The target was a DUF982 domain-containing protein from Rhizobium.

Target sequence: MPHDDLEFRLLSEAVQQWYRYYEVTPDEQCSSTLCNAAIDLFNRGYRTADDVATMLIGTYVGRWATRVNMPISSTIH

Starting minibinder sequence: SRLYRELYALVMRIVKQAREMRAKGYSDEGIEEVVKGLIAHLLAVVVQHDDDEKIKEQVYGLFFYVGEQARKILA

Predicted complex (target, then binder):
């Protein structure tokens, strides 16, 4: 659980890195999803903004990832 | 601001809820889950207001308060 300003700021920075990577304008639902995930990563031992961001970028792939399931192996679409 | 007043009210309500859970003998894990939800919400506000330093300062203050209260509740 984050306890101080440095920890809180690294998580906010990591979520901002996700938004920048996928060029998404922040919204409430997406931010809620990413912030919960960022705290979970922190609790699992990811302790830098870059590490948390890397995990978020690989978990929520693409601009719609927080709203839909990832496409299942279909490359035709 | 109205956003700050709403966040402040939410923080006080959730901290009160966490204290009541402790008094009722809820597990540390249950109390931590409630606190985590509040921290995630504060974090989401900071993320959505990245260009508003006043709002971010206010939310950092609320986060500090939540951390202090959670530490006391879970000690």
């Amino acid at each position: 659980m984050p306890h101080d300003d440095l920890e809180f700021r690294l998580l906010s920075e990591a979520v901002q890195q996700w938004y920048r990577y996928y060029e998404v304008t922040p919204d409430e639902q997406c931010s809620s999803t990413l912030c919960n995930a960022a705290i979970d990563l922190f609790n699992r031992g990811y302790r830098t903004a870059d590490d948390v961001a890397t995990m978020l970028i690989g978990t929520y792939v693409g601009r719609w990832a927080t709203r839909v399931n990832m496409p299942i192996s279909s490359t035709i679409h | 601001s109205r956003l700050y007043r709403e966040l402040y009210a939410l923080v006080m309500r959730i901290v009160k809820q966490a204290r009541e859970m402790r008094a009722k003998g809820y597990s540390d894990e249950g109390i931590e889950e409630v606190v985590k939800g509040l921290i995630a919400h504060l974090l989401a506000v900071v993320v959505q207001h990245d260009d508003d330093e006043k709002i971010k300062e206010q939310v950092y203050g609320l986060f500090f308060y939540v951390g202090e209260q959670a530490r006391k509740i879970l000690a």

Nothing was measured in the laboratory; all structures and effects on binding were predicted by a model.

Modeling suggested that, upon the mutation L42Y, the binder lost much of its affinity for the target. Leu42, in the binder's second helix, had rested against target Phe8. The larger, more polar tyrosine may have fitted poorly there, but the mutant could not be placed reliably on the target, leaving the cause uncertain.

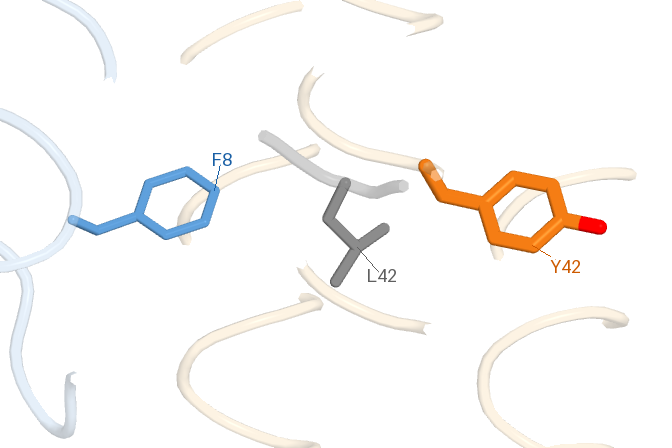
L42Y beside target Phe8, with the mutant overlaid on the parent's pose, the old side chain in gray, the new one in orange and the target in blue. Throughout, dashed lines are the polar contacts of just the one model drawn; some don't hold up in repeat predictions, and the text doesn't count them.

The next mutant carried L43F, and its predicted affinity fell sharply. Leu43, also in helix 2, had nestled in a mostly nonpolar patch formed by target Phe8, Leu11, Ser12, Cys35 and Ile39. No dependable complex emerged with phenylalanine, whose rigid ring was probably too bulky for the site.

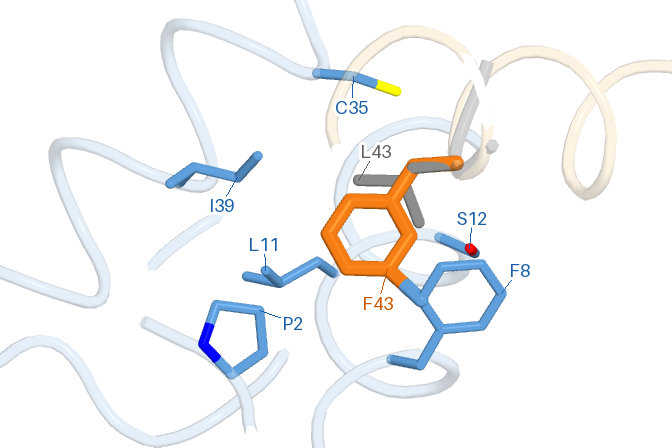
L43F among target Phe8, Leu11, Ser12, Cys35 and Ile39.

According to the prediction, the L43V+Q48R mutant bound worse than the parent sequence. Valine shortened the side chain facing the nonpolar patch, while arginine replaced a helix 2 glutamine that had lain against target Glu28 and Ser31. The resulting binding geometry was uncertain, and the loss could not be assigned to either mutation.

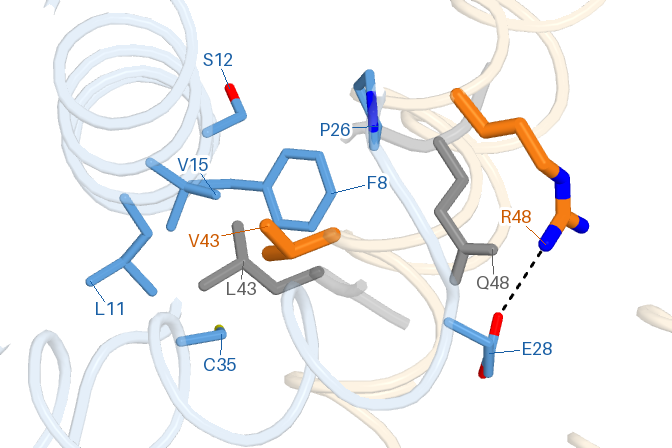
L43V+Q48R with target Phe8, Leu11, Pro26, Glu28 and Cys35.

For I39V, the computed effect on binding was essentially neutral. Valine in the binder's helix 2 touched the same target residues as isoleucine had: Met1, Phe8 and the target's own Ile39. The extra methyl group seemed dispensable, but the parent sequence was kept.

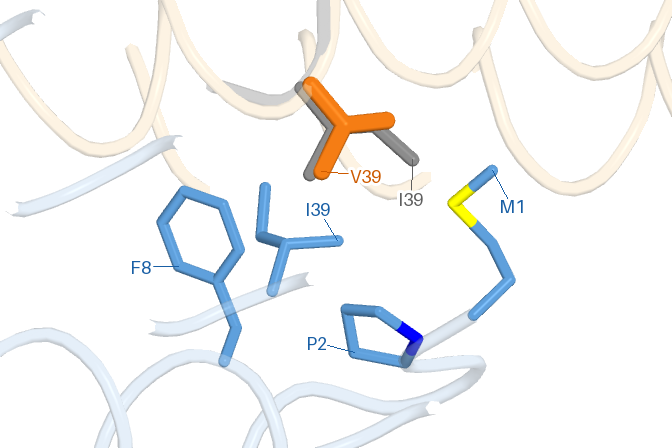
I39V beside target Met1, Pro2, Phe8 and Ile39.

Carrying L43I, the binder was predicted to bind worse than the parent sequence. Isoleucine matches leucine in size but branches nearer the backbone, which might have altered its fit against target Phe8 and Leu11. Without a reliable model of the complex, the contacts could not confirm this.

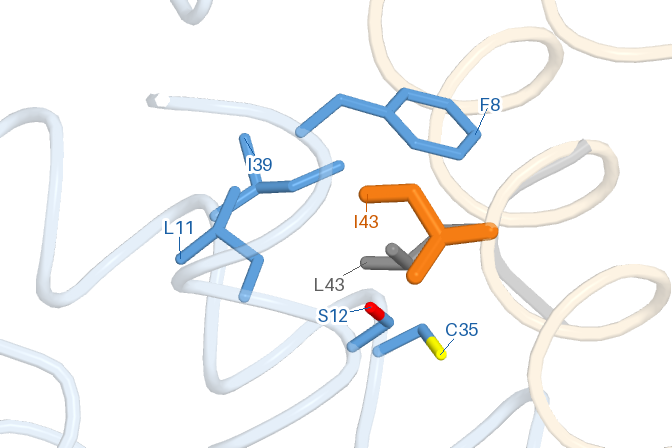
L43I among target Phe8, Leu11, Ser12, Cys35 and Ile39.

Modeling suggested that, upon Q48L, the binder gained considerable affinity. Near the end of helix 2, leucine preserved the glutamine's contacts with target Glu28 and Ser31 and also reached Pro26 and Asp27 in the adjoining target loop. A hydrocarbon side chain probably suited the proline ring and neighboring carbon atoms better than an amide, which is costly to remove from water. This mutant became the parent sequence.

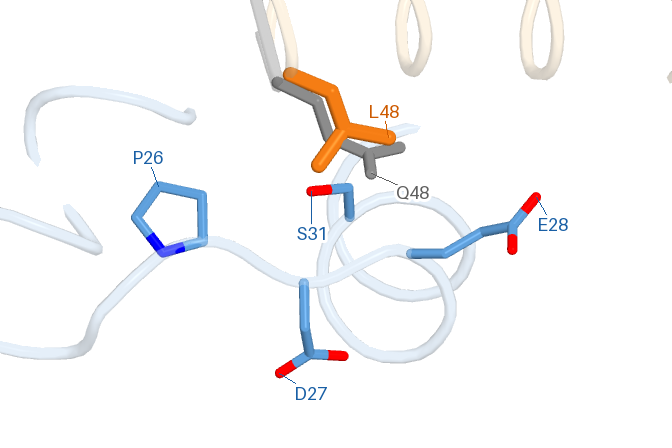
Q48L beside target Pro26, Asp27, Glu28 and Ser31.

With L43Y introduced, predicted affinity dropped steeply. Whereas leucine had fitted between target Phe8, Leu11 and Cys35, the tyrosine mutant had no well-defined position on the target. As with phenylalanine, ring size was a plausible cause, perhaps compounded by burial of a hydroxyl group.

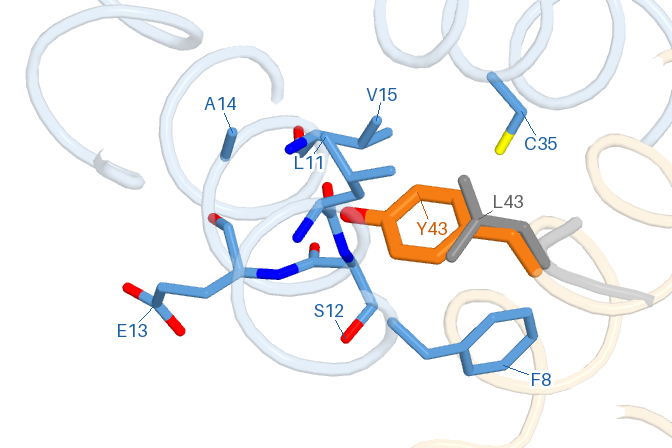
L43Y overlaid on the parent's pose, with target Phe8, Leu11, Ser12, Val15 and Cys35.

According to the prediction, the D50R mutant bound less well than the parent sequence. Both aspartate and arginine, in the binder loop after helix 2, touched target Gln16, so the contacts did not explain the loss. Repulsion between the new positive charge and nearby target Arg20 was one possibility.

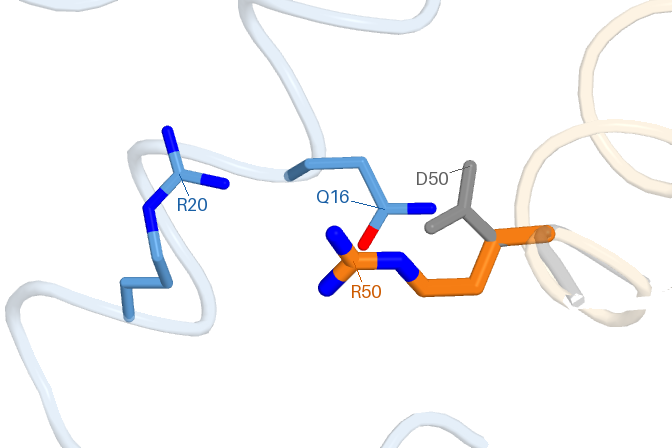
D50R with target Gln16 and Arg20.

The computed effect of A44L on binding was negligible. Ala44 in helix 2 had met target Ser31 and Cys35, whereas leucine met Ser31 and Ser32. Binder Val47 also exchanged target Tyr19 for Cys35, and binder Ala40 lost target Asn36. The added bulk apparently redistributed the packing without improving it, and alanine was retained.

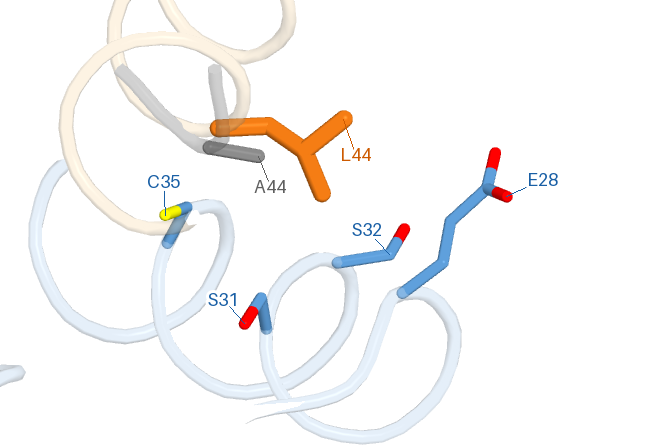
A44L beside target Glu28, Ser31, Ser32 and Cys35.

Carrying L42Y+Y60E, the binder was expected to bind far worse than the parent sequence. Tyr60 in helix 3 had lain against target Phe8 and Arg9, and glutamate removed its aromatic surface. The mutant yielded no trustworthy complex, but L42Y alone had already had that effect in the starting sequence, so the contribution of Y60E remained unknown.

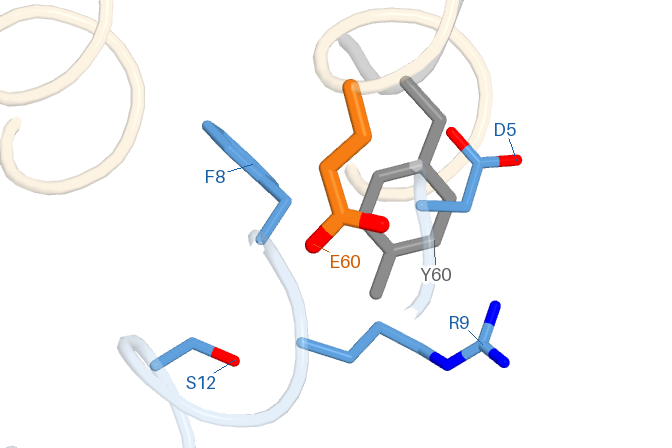
Y60E overlaid on the parent's pose, with target Asp5, Phe8, Arg9 and Ser12.

Modeling suggested that, upon F63W, the binder lost affinity. Phe63 in helix 3 had contacted target Pro2, His3, Asp4 and Phe8. Tryptophan gave up Pro2 and His3 while reaching Asp5, and binder Val59 lost touch with target Phe8. The larger ring may have disturbed packing near the target's N terminus.

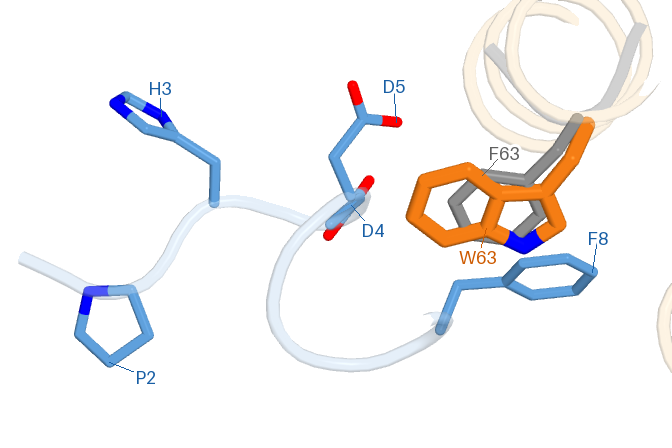
F63W with target Pro2, His3, Asp4, Asp5 and Phe8.

The next mutant combined D50N+F63K, and predicted affinity declined. Binder Asn50 only grazed target Gln16. Binder Lys63 stayed against target Phe8 and formed a salt bridge with Glu7, but left Pro2, His3 and Asp4. Binder Lys36 and Ile39 also lost target Met1, and binder Val59 lost target Phe8. The salt bridge apparently failed to offset the lost packing, although neither mutation could be blamed alone.

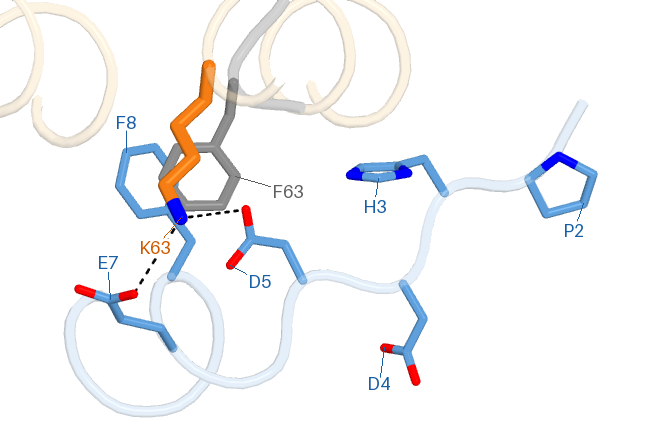
F63K with target Pro2, His3, Asp4, Glu7 and Phe8.

According to the prediction, the I14K+F64V mutant bound better than the parent sequence. Neither position 14 in helix 1 nor position 64 in helix 3 touched the target consistently, before or after mutation, so the contacts offered no explanation. An adjustment among the binder's own helices was conceivable. Both mutations were carried forward, with their separate contributions unresolved.

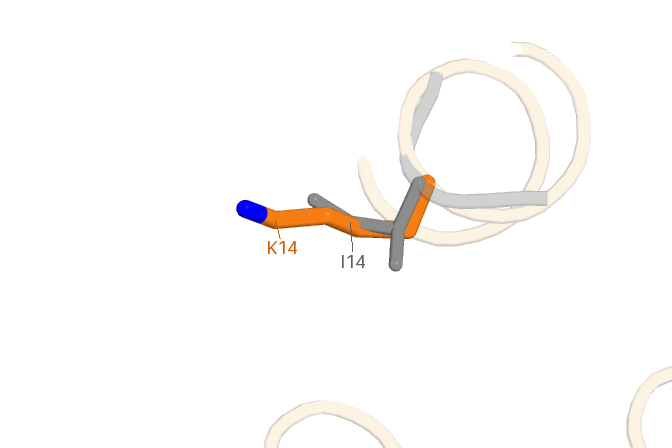
I14K, with no target residue near enough to be drawn.

For F63W+R71S, the computed effect on binding was unfavorable. In helix 3, Trp63 kept target Pro2, His3 and Phe8 and hydrogen-bonded to the His3 backbone, but lost Asp4. Binder Ser71 lacked the arginine's glancing contact with target His3. The result agreed with the earlier F63W mutant, though R71S could also have contributed.

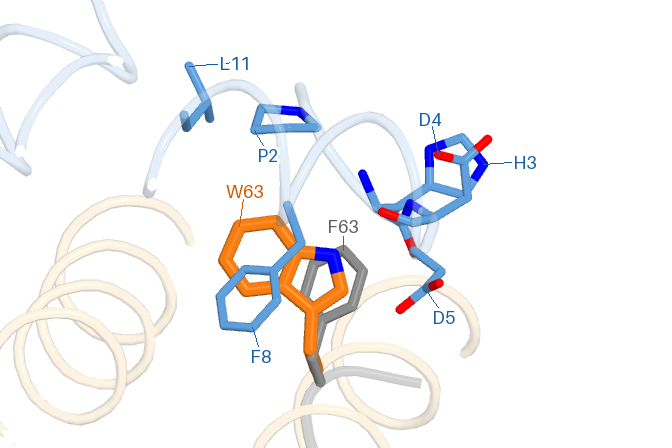
F63W with target Pro2, His3, Asp4, Phe8 and Leu11.

Carrying E32R, the binder was predicted to bind much like the parent sequence. Either side chain at this helix 2 position merely brushed target Met1, which probably explained why reversing the charge mattered so little. The mutation was not kept.

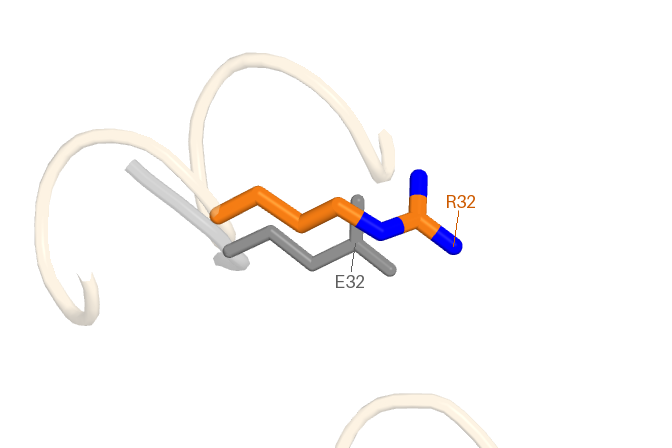
E32R, with no target residue close enough to appear.

Modeling suggested that, upon V47H, the binder lost a great deal of affinity. Val47 in helix 2 had sat against target Ser12, Val15 and Tyr19, with a backbone hydrogen bond to Gln16. Histidine also hydrogen-bonded to Gln16 but lost Tyr19. Nearby, binder Leu48 parted from target Pro26 and Ser31, and binder Asp50 from Gln16, while earlier turns of the helix gained contacts with target Met1 and Asn36. This pattern suggested that the larger, polar ring had tilted the helix.

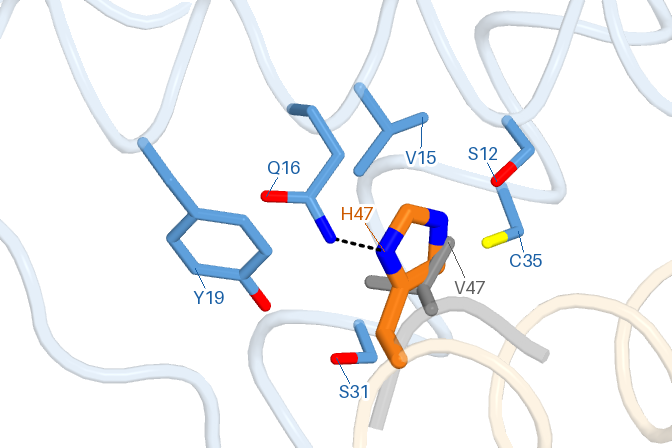
V47H among target Ser12, Val15, Gln16 and Tyr19.

With D50P introduced, predicted affinity was roughly maintained. Proline in the binder loop made only faint contact with target Gln16, against which aspartate had rested. Neither that contact nor the negative charge seemed essential, and the parent sequence stayed unchanged.

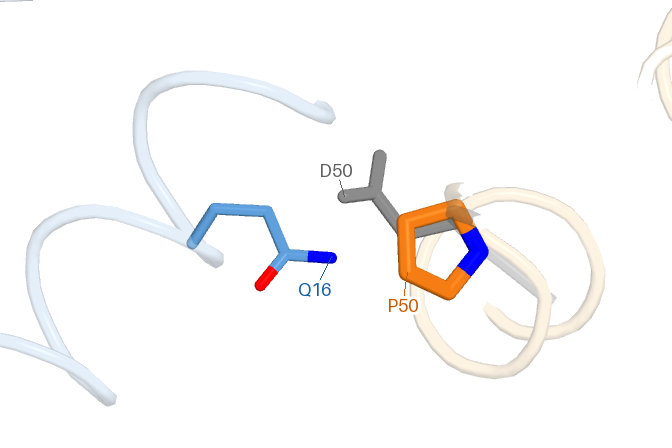
D50P beside target Gln16.

According to the prediction, L43I, now made in the sequence containing I14K+Q48L+F64V, left binding about the same. Isoleucine matched leucine's contacts with target Phe8, Leu11, Ser12, Cys35 and Ile39. Binder Ala40 gained target Cys35, while binder Asp50 lost target Gln16. Because this mutation had been unfavorable earlier, the intervening changes may have made the interface more tolerant. Leucine was nevertheless retained.

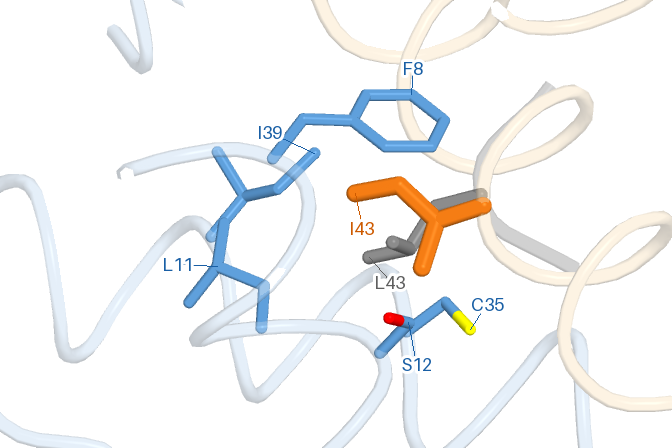
L43I with target Phe8, Leu11, Ser12, Cys35 and Ile39.

The computed effect of F63L on binding was strongly favorable. Leucine kept only target Phe8, giving up Pro2, His3 and Asp4. Elsewhere in helix 3, however, binder Glu57 formed a salt bridge with target Arg9, and binder Tyr60 a hydrogen bond with target Ser12. In helix 2, Ala40 gained target Cys35, while Leu43 lost target Ser12 and Val46 lost target Phe8. The smaller side chain may have let helix 3 settle into a better position. The mutation was kept.

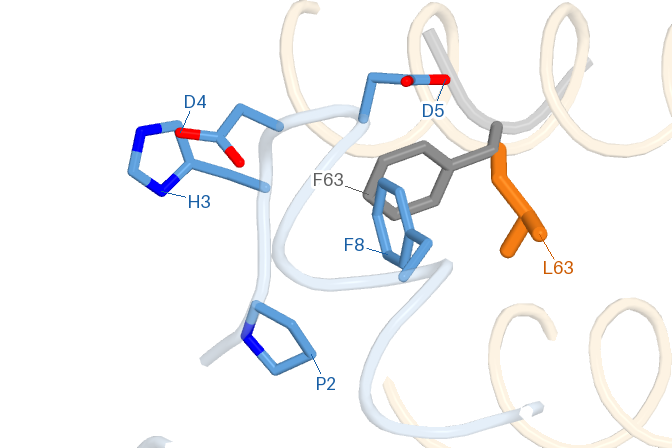
F63L with target Pro2, His3, Asp4, Asp5 and Phe8.

The best design overall carried I14K+Q48L+F63L+F64V and was predicted to bind far better than the starting sequence.

Final sequence: SRLYRELYALVMRKVKQAREMRAKGYSDEGIEEVVKGLIAHLLAVVVLHDDDEKIKEQVYGLLVYVGEQARKILA

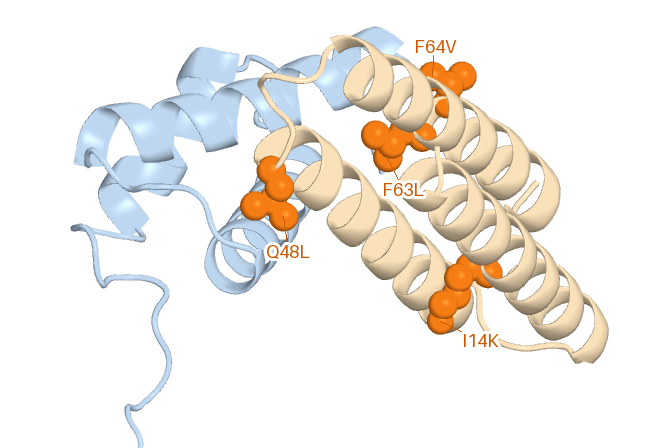
The final complex, with the target in pale blue, the binder in pale orange and the side chains changed by I14K+Q48L+F63L+F64V as orange spheres.

Taken together, the predictions favored a binder whose second helix presented aliphatic side chains to the target. At the center, Leu43 occupied the patch formed by target Phe8, Leu11, Cys35 and Ile39, with isoleucine tolerated only in an improved background. Binder position 39 accepted isoleucine or valine, the compact Val47 suited target Val15 and Tyr19, and leucine was much preferred to glutamine at position 48, beside target Pro26. Binder Lys36 supplied a salt bridge to target Asp40, although its importance was not tested.

In helix 3, the predictions favored leucine at position 63 against target Phe8, accompanied by polar links from binder Glu57 and Tyr60 to target Arg9 and Ser12, respectively. Binder Val64, favored jointly with Lys14, rested against target Asp5 and Phe8 in the final model. Binder positions 32 and 44 tolerated the replacements tried, and position 50 accepted proline but not arginine. The other changes to avoid were tyrosine at 42, aromatic rings at 43, histidine at 47 and tryptophan at 63, all of which put a bulkier ring where the predictions preferred a modest aliphatic side chain.